# Nanobody variants against a HicA family toxin

The target is a type II toxin-antitoxin system HicA family toxin from Acidobacteriota, or possibly one domain of it.

Target sequence: MSQWPATKARLVKKALFSIGWKKLRQEGTSHMILQHPKHGLYVWAFHDSVEIGPRMMKRIADKTGLTPEDL

Starting nanobody, numbered sequentially along the chain: DVQLVESGGGLVQPGGSLRLSCAASESTIKFDDMAWYRQGPGEQRELVAVIAEHGYPFYADSVKGRFTISRDNAKNMVYLLMSNLRPEDTAVYYCNRLTNGPWGQGTQVTVSS

A model of the two together, with the target as the first chain:
């Protein structure tokens, strides 16, 4: 798995929740701190309509445990 | 392996101010969200503030308006400016990434009259 598809932020956020991430803190409509019992904390700062490119998808995956199959 | 060293703690009167510093051993922290945590006597470690990679700050409700988190990526430093300190802010303060460890020794802040 060397590349990630460009993906809407809303879908990525849903996938993160599906693998066990939960909202710890919300600031406005697009800024959250997410929590996972295994992976720790992650700052989510994407508006739902934003399309996240492949390089940023890889960075998100590296920090969160997300895999392409989770999308 | 990144090492993080906290400093700047001390004894201060209620209403006083302190600036905590977090020195990183490597420049790669500029790609990470960084945070201050604290642990009071007999309590669990709690998140105090986050400074995102791009500079957006988050604060626990108990410290909003009193604390300011910042970073200086050129110096590999993260700071926590604490103002209007209260006895409830007494804790060991830790700097870290948003992972579950490892933790440094922290820096003690004691707010007492």
């Amino acid at each position: 798995m060397s590349q990630w598809p460009a993906t809407k932020a809303r879908l990525v956020k849903k996938a993160l929740f599906s693998i066990g991430w939960k909202k710890l803190r919300q600031e406005g409509t697009s800024h959250m701190i997410l929590q996972h019992p295994k992976h720790g904390l992650y700052v989510w700062a994407f508006h739902d309509s934003v399309e996240i490119g492949p390089r940023m998808m890889k960075r998100i995956a590296d920090k969160t445990g997300l895999t392409p199959e989770d999308l | 392996d990144v090492q993080l060293v906290e400093s700047g703690g001390g004894l201060v009167q209620p209403g006083g101010s302190l600036r905590l510093s977090c020195a990183a051993s490597e420049s790669t922290i500029k790609f990470d969200d960084m945070a201050w945590y604290r642990q009071g006597p007999g309590e669990q470690r709690e998140l105090v503030a986050v400074i995102a990679e791009h500079g957006y700050p988050f604060y626990a409700d108990s410290v909003k308006g009193r604390f300011t988190i910042s970073r200086d990526n050129a110096k590999n430093m993260v700071y926590l400016l604490m103002s209007n300190l209260r006895p409830e802010d007494t804790a060991v303060y830790y700097c870290n990434r948003l992972t579950n460890g490892p933790w440094g020794q922290g820096t003690q802040v004691t707010v007492s009259s």

All structures and outcomes here are computed predictions, with no experiment behind them.

## F31→W + D32→N + Y56→F

Problem: In the binder's CDR1, F31 grazes target R59 and K63, and D32 forms a salt bridge with K63. In CDR2, Y56 rests against target H31. How does F31→W + D32→N + Y56→F fare?

Solution: The variant comes out ahead in the prediction and becomes the parent sequence. W31 remains peripheral, N32 gives up the salt bridge, and F56 lies against target E27 as well as H31. The broader packing may help, but no single replacement can take the credit.

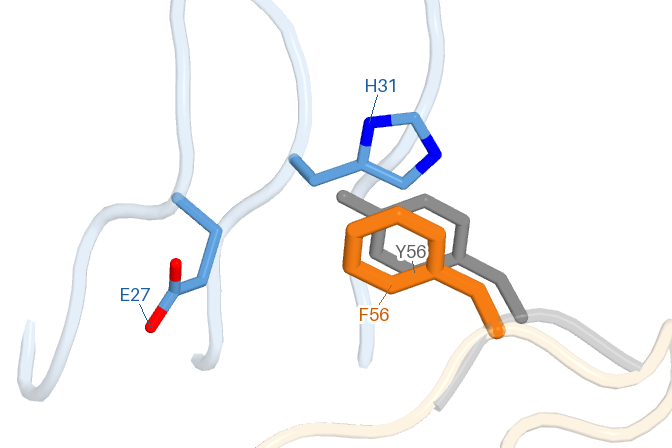
Y56→F beside target E27 and H31, with the old side chain gray, the new one orange and target residues blue. Dashes in these pictures mark polar contacts in a single prediction; a bond that most other predictions lack is treated as absent in the text.

## F56→S

Problem: The ring of binder F56 covers target E27 and H31. What follows from F56→S?

Solution: This is predicted to be severely damaging, and no reliable binding pose emerges. Small, polar serine probably cannot cover the surface that either aromatic residue does.

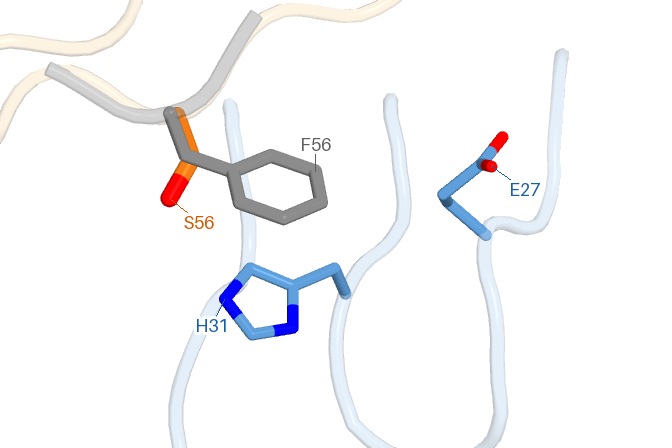
F56→S beside target E27 and H31.

## D33→Y

Problem: Binder D33, in CDR1, sits against V43 on a target strand. What does D33→Y do?

Solution: The variant falls far behind in the prediction, without a dependable pose. Tyrosine may be too bulky for this spot, and it also removes a compact hydrogen-bond acceptor.

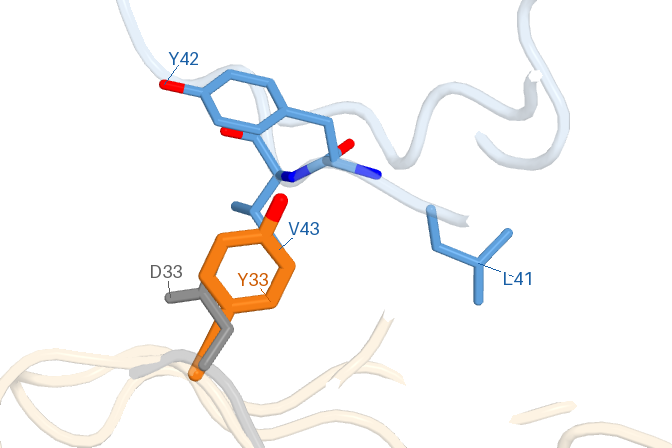
D33→Y, overlaid on the parent's pose, near target L41, Y42 and V43.

## D33→L + V50→I

Problem: Binder D33 contacts target V43, while V50 in CDR2 meets target I33. How does D33→L + V50→I compare with the parent sequence?

Solution: The pair is predicted to be highly damaging and cannot be placed on the target with confidence. Although both target partners are hydrophobic, adding nonpolar bulk opposite them does not pay. This variant cannot separate the two effects.

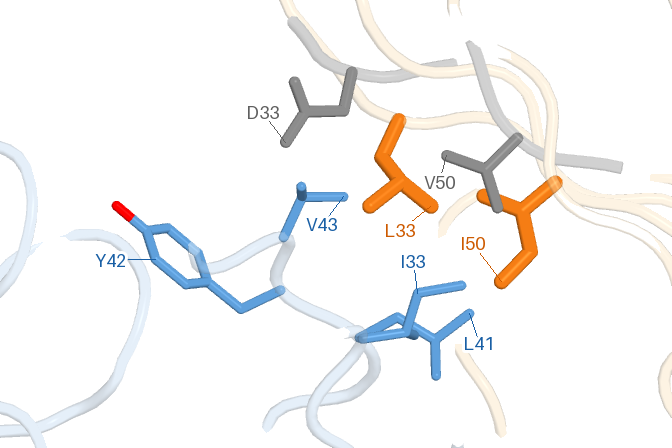
D33→L + V50→I near target I33, L41, Y42 and V43.

## N32→D + F58→R

Problem: Binder N32 brushes target K63, and F58 in CDR2 spreads across target E27, H31, M32, I33 and V43. What is the effect of N32→D + F58→R?

Solution: It comes out far behind in the prediction, with no trustworthy pose. The starting design accommodates D32, so suspicion falls on arginine, which would bring a charge to a partly hydrophobic patch.

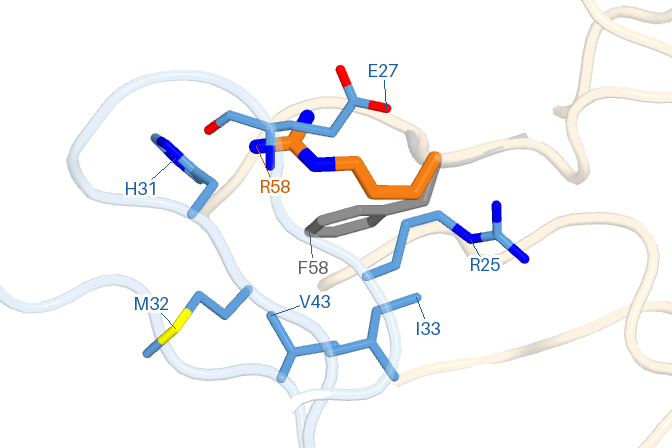
F58→R, overlaid on the parent's pose, with target R25, E27, H31, M32, I33 and V43.

## F58→A

Problem: Binder F58 lies over the patch around target I33 and V43. How does F58→A fare?

Solution: The replacement is predicted to be very damaging, leaving the pose uncertain. Alanine is nonpolar, but its lone methyl group is probably too small to fill the space.

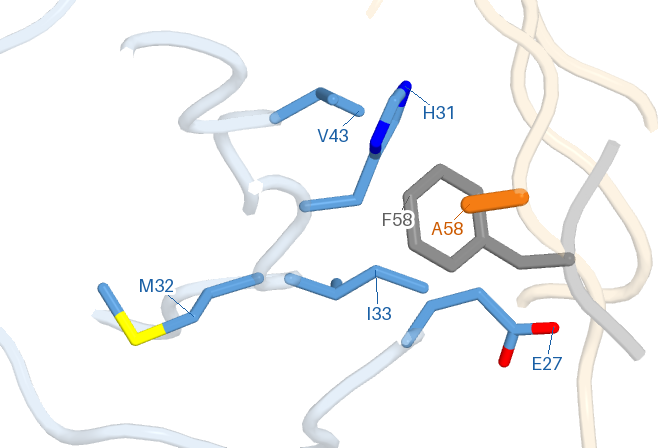
F58→A with target E27, H31, M32, I33 and V43.

## T99→P

Problem: In the binder's CDR3, T99 makes only glancing contact with target H39. What happens with T99→P?

Solution: This is predicted to be strongly advantageous, and the variant becomes the parent sequence. P99 packs against target K63 and takes over the main-chain hydrogen bond with target L41 from binder L98, which also loses contact with target Y42. Binder N100 now rests on target H39 and hydrogen-bonds to its backbone. Proline restricts backbone motion, so it plausibly holds CDR3 in a shape that fits the target strand.

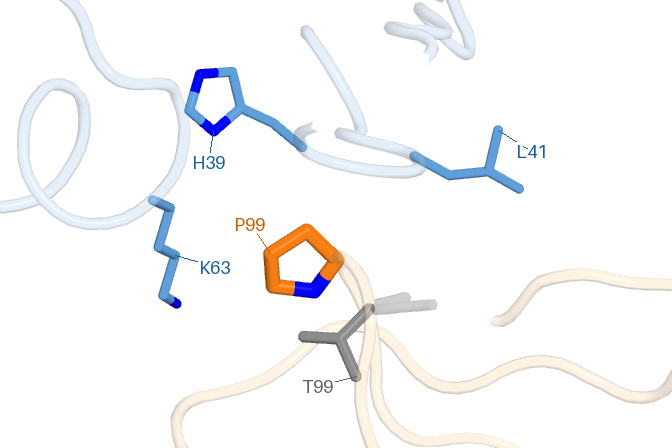
T99→P with target H39, L41 and K63.

## F56→L + Y59→W

Problem: Binder F56 contacts target E27 and H31, and Y59 in CDR2 makes a backbone hydrogen bond to target R25. Where does F56→L + Y59→W stand?

Solution: It lands far behind in the prediction. W59 keeps the hydrogen bond, but L56 reaches only target H31. Binder K64 loses its salt bridge with target E27 and F58 leaves target M32, although binder L47 gains contact with target I33. Weaker coverage of E27 may be the cost, but either replacement could be responsible.

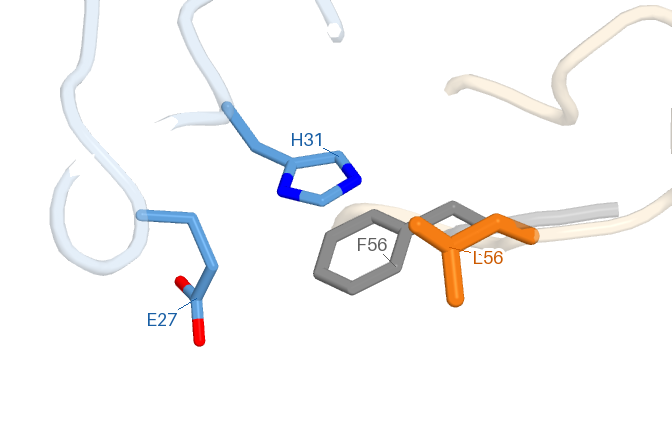
F56→L beside target E27 and H31.

## F58→R

Problem: In the current parent sequence, F58 touches target R25, E27, H31, M32, I33 and V43. What does F58→R do alone?

Solution: It is predicted to be severely damaging, with no convincing pose, even without N32→D. Arginine could in principle pair with target E27, but its charge probably suits neither the nonpolar I33 and V43 nor the positive R25.

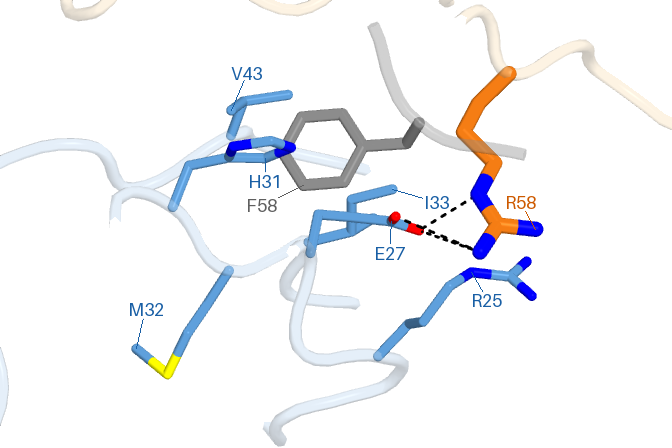
F58→R with target R25, E27, H31, M32, I33 and V43.

## W31→Y + F58→W

Problem: Binder W31 now makes a backbone hydrogen bond to target K63, while F58 covers its broad patch around target I33. How does W31→Y + F58→W fare?

Solution: The variant comes out behind in the prediction. Y31 preserves the backbone bond. W58 packs against target R25, E27 and I33 and hydrogen-bonds to E27, but loses H31, M32 and V43. The larger ring may fit less well, though its effect is not isolated.

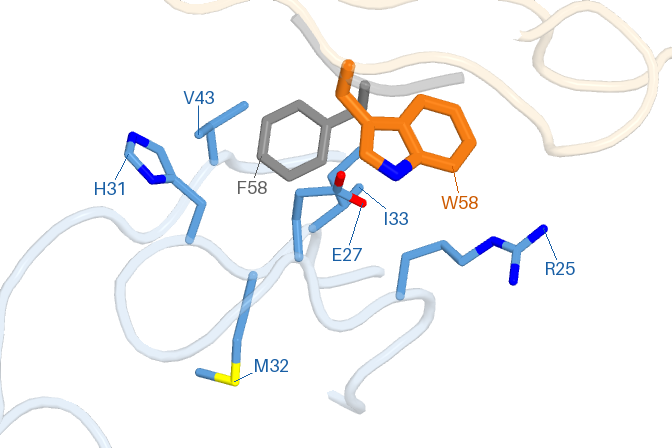
F58→W with target R25, E27, H31, M32, I33 and V43.

## H54→D + F58→I

Problem: Binder H54, in CDR2, has no lasting contact with the target, whereas F58 spans target residues from R25 to V43. What comes of H54→D + F58→I?

Solution: The pair is predicted to be advantageous and is carried into the parent sequence. D54 forms a hydrogen bond with target H31, while I58 touches just E27 and I33. The new polar link may offset the smaller footprint, or branched isoleucine may simply fit well. Neither replacement is tested alone.

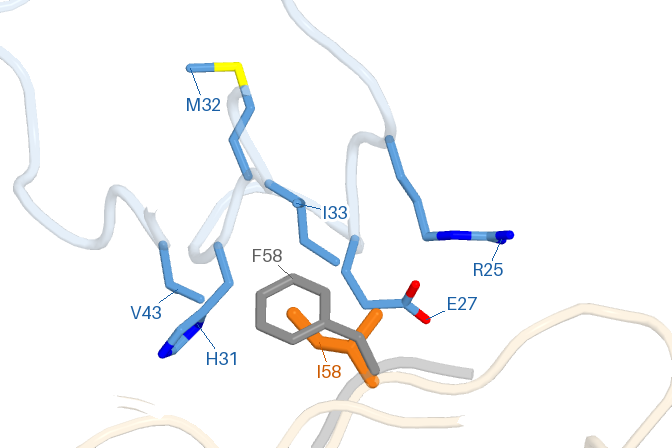
F58→I with target R25, E27, H31, M32, I33 and V43.

## N32→G

Problem: Binder N32 only skims target K63. What is the result of N32→G?

Solution: The prediction puts this variant far behind. G32 makes no stable contact, and both neighbors lose hydrogen bonds: binder W31 to target K63, and binder D33 to the backbone of target V43. Glycine probably loosens CDR1, so a residue with little contact of its own can still support the interface.

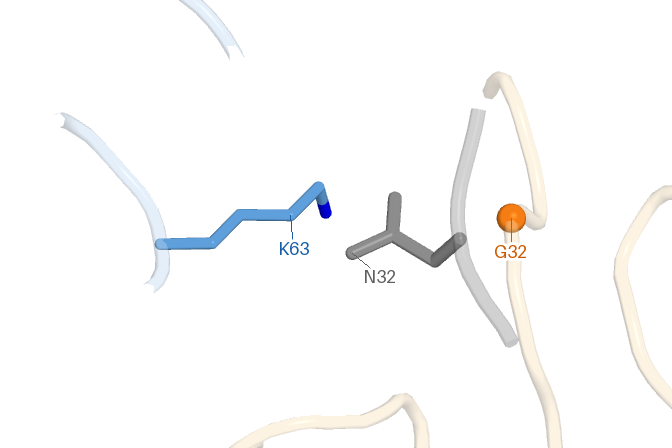
N32→G near target K63.

## E53→R + I58→Q + L98→Y

Problem: In the binder's CDR2, E53 forms a salt bridge with target R59, and I58 meets target E27 and I33. In CDR3, L98 rests on target L41. How does E53→R + I58→Q + L98→Y fare?

Solution: The combination is predicted to be highly damaging and yields no reliable pose. R53 would face a like charge, Q58 makes a hydrophobic contact polar, and Y98 adds bulk. Any of these could contribute.

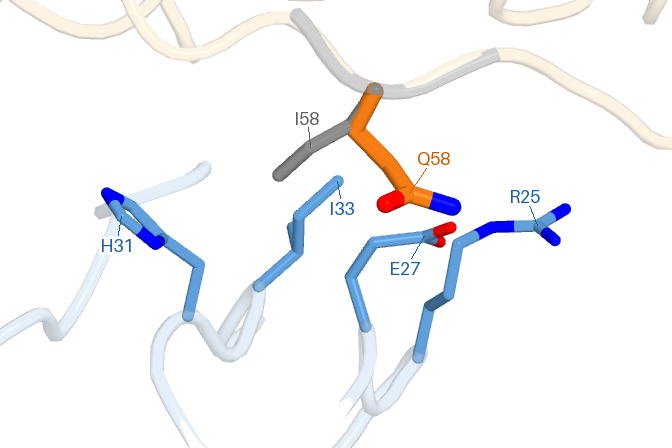
I58→Q, overlaid on the parent's pose, with target R25, E27, H31 and I33.

## W31→D

Problem: Binder W31 makes backbone hydrogen bonds to R59 and K63 on the target helix. What does W31→D do?

Solution: It is predicted to be tolerated, about level with the parent sequence, which keeps W31. D31 retains the bond to target K63 and forms a salt bridge with R59. The ring seems dispensable, perhaps because this position works largely through its backbone.

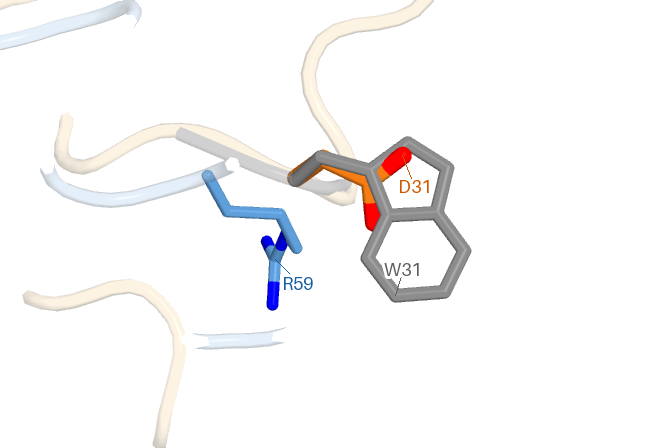
W31→D near target R59.

## D33→L

Problem: Binder D33 both packs against target V43 and hydrogen-bonds to its backbone. What follows from D33→L alone?

Solution: The variant comes out far behind in the prediction, with an uncertain pose. Leucine is close to aspartate in size but has no side-chain acceptor. Together with the tyrosine result, this suggests that the site needs a short polar group.

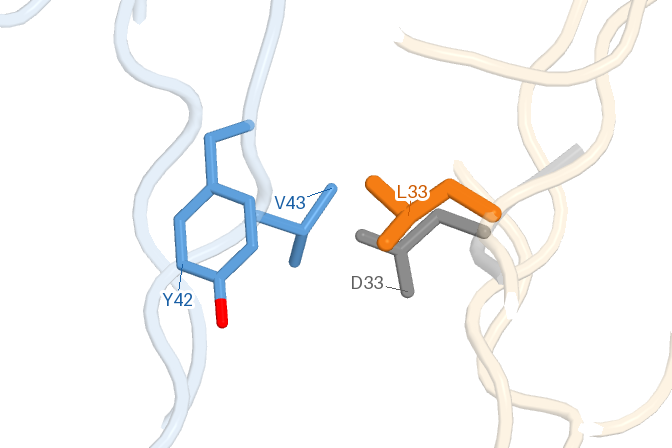
D33→L beside target Y42 and V43.

## N32→D + D33→L + I58→F

Problem: Binder N32 lightly touches target K63, D33 bonds to target V43, and I58 contacts target E27 and I33. What is the effect of N32→D + D33→L + I58→F?

Solution: This is predicted to be very damaging, and no dependable pose appears. D32 and F58 both occur in the starting design, so D33→L, already costly alone, is the likely cause.

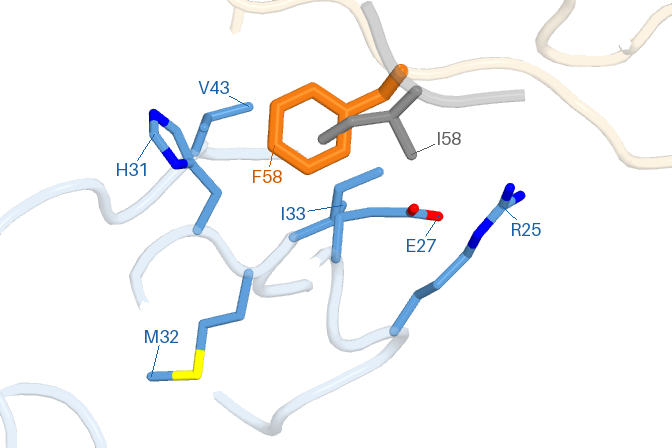
I58→F with target R25, E27, H31, M32, I33 and V43.

## N100→L

Problem: Binder N100, in CDR3, lies against target H39 and hydrogen-bonds to its backbone. How does N100→L compare?

Solution: The prediction shows no real change, and N100 stays in the parent sequence. L100 loses the hydrogen bond but packs against both H39 and G40 in the target loop, which may be an even trade.

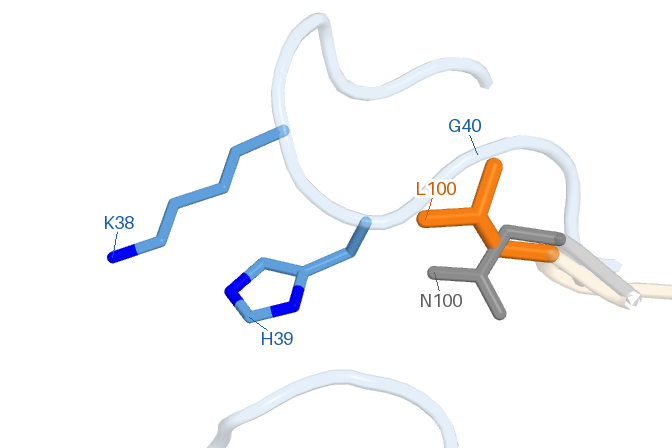
N100→L beside target K38, H39 and G40.

## P99→L

Problem: Binder P99 shares a main-chain hydrogen bond with target L41 and leans on target K63. What happens with P99→L?

Solution: The replacement is predicted to be severely damaging. L99 only grazes target H39, and binder L98 resumes its bond with target L41 and its contact with Y42. Binder D33 and N100 lose their hydrogen bonds to the target backbone, and V50 leaves target I33. CDR3 reverts to its earlier arrangement, suggesting that proline's shape matters more than its nonpolar character.

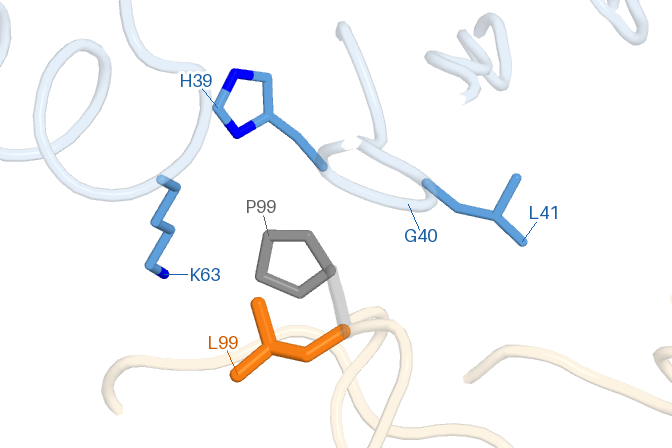
P99→L with target H39, G40, L41 and K63.

## W31→D + P99→T

Problem: Binder W31 makes backbone hydrogen bonds to target R59 and K63, while P99 engages target L41 and K63. How does W31→D + P99→T fare?

Solution: It comes out far behind in the prediction. D31 keeps both backbone bonds, but T99 merely brushes target H39. Binder L98 again takes the bond with target L41, D33 loses its bond to target V43, and N100 leaves target H39. Since W31→D is tolerated alone, losing proline is the likely cause.

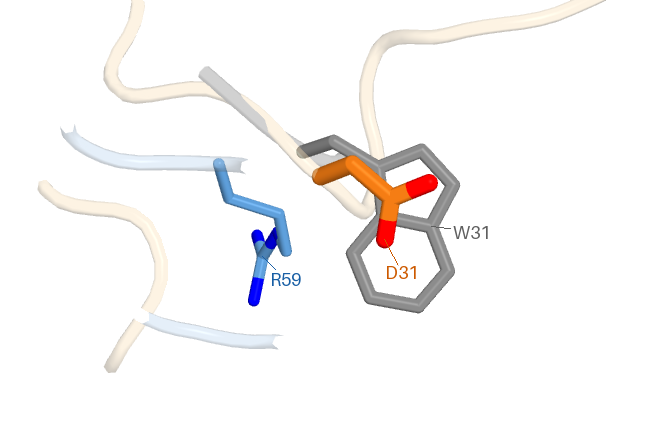
W31→D near target R59.

## What the target wants from a binder

The best design overall combines F31→W + D32→N + H54→D + Y56→F + F58→I + T99→P. It has a confidently modelled interface and comes out far ahead of the starting nanobody in the prediction.

Final sequence: DVQLVESGGGLVQPGGSLRLSCAASESTIKWNDMAWYRQGPGEQRELVAVIAEDGFPIYADSVKGRFTISRDNAKNMVYLLMSNLRPEDTAVYYCNRLPNGPWGQGTQVTVSS

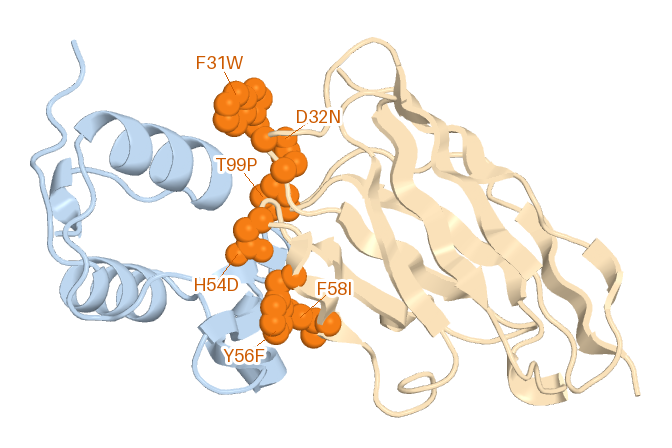
The final complex, with the target pale blue, the binder pale orange and side chains that differ from the start as orange spheres.

The predictions favor proline at binder position 99, pairing with the backbone of target L41, and a short hydrogen-bond acceptor, aspartate, at 33 opposite target V43. They also favor an aromatic ring at 56, over target E27 and H31, and a substantial hydrophobic side chain at 58, against target I33: phenylalanine, or isoleucine alongside D54, which bonds to target H31.

Binder L47, V50 and L98 add hydrophobic contacts with target L41 and I33. Binder E53, D61 and K64 form salt bridges with target R59, R25 and E27, respectively, though none of these six is tested alone. Binder positions 31 and 100 accept quite different side chains.

The predictions argue against glycine at binder position 32, leucine or tyrosine at 33, serine at 56, alanine or arginine at 58, and exchanging P99 for leucine or threonine.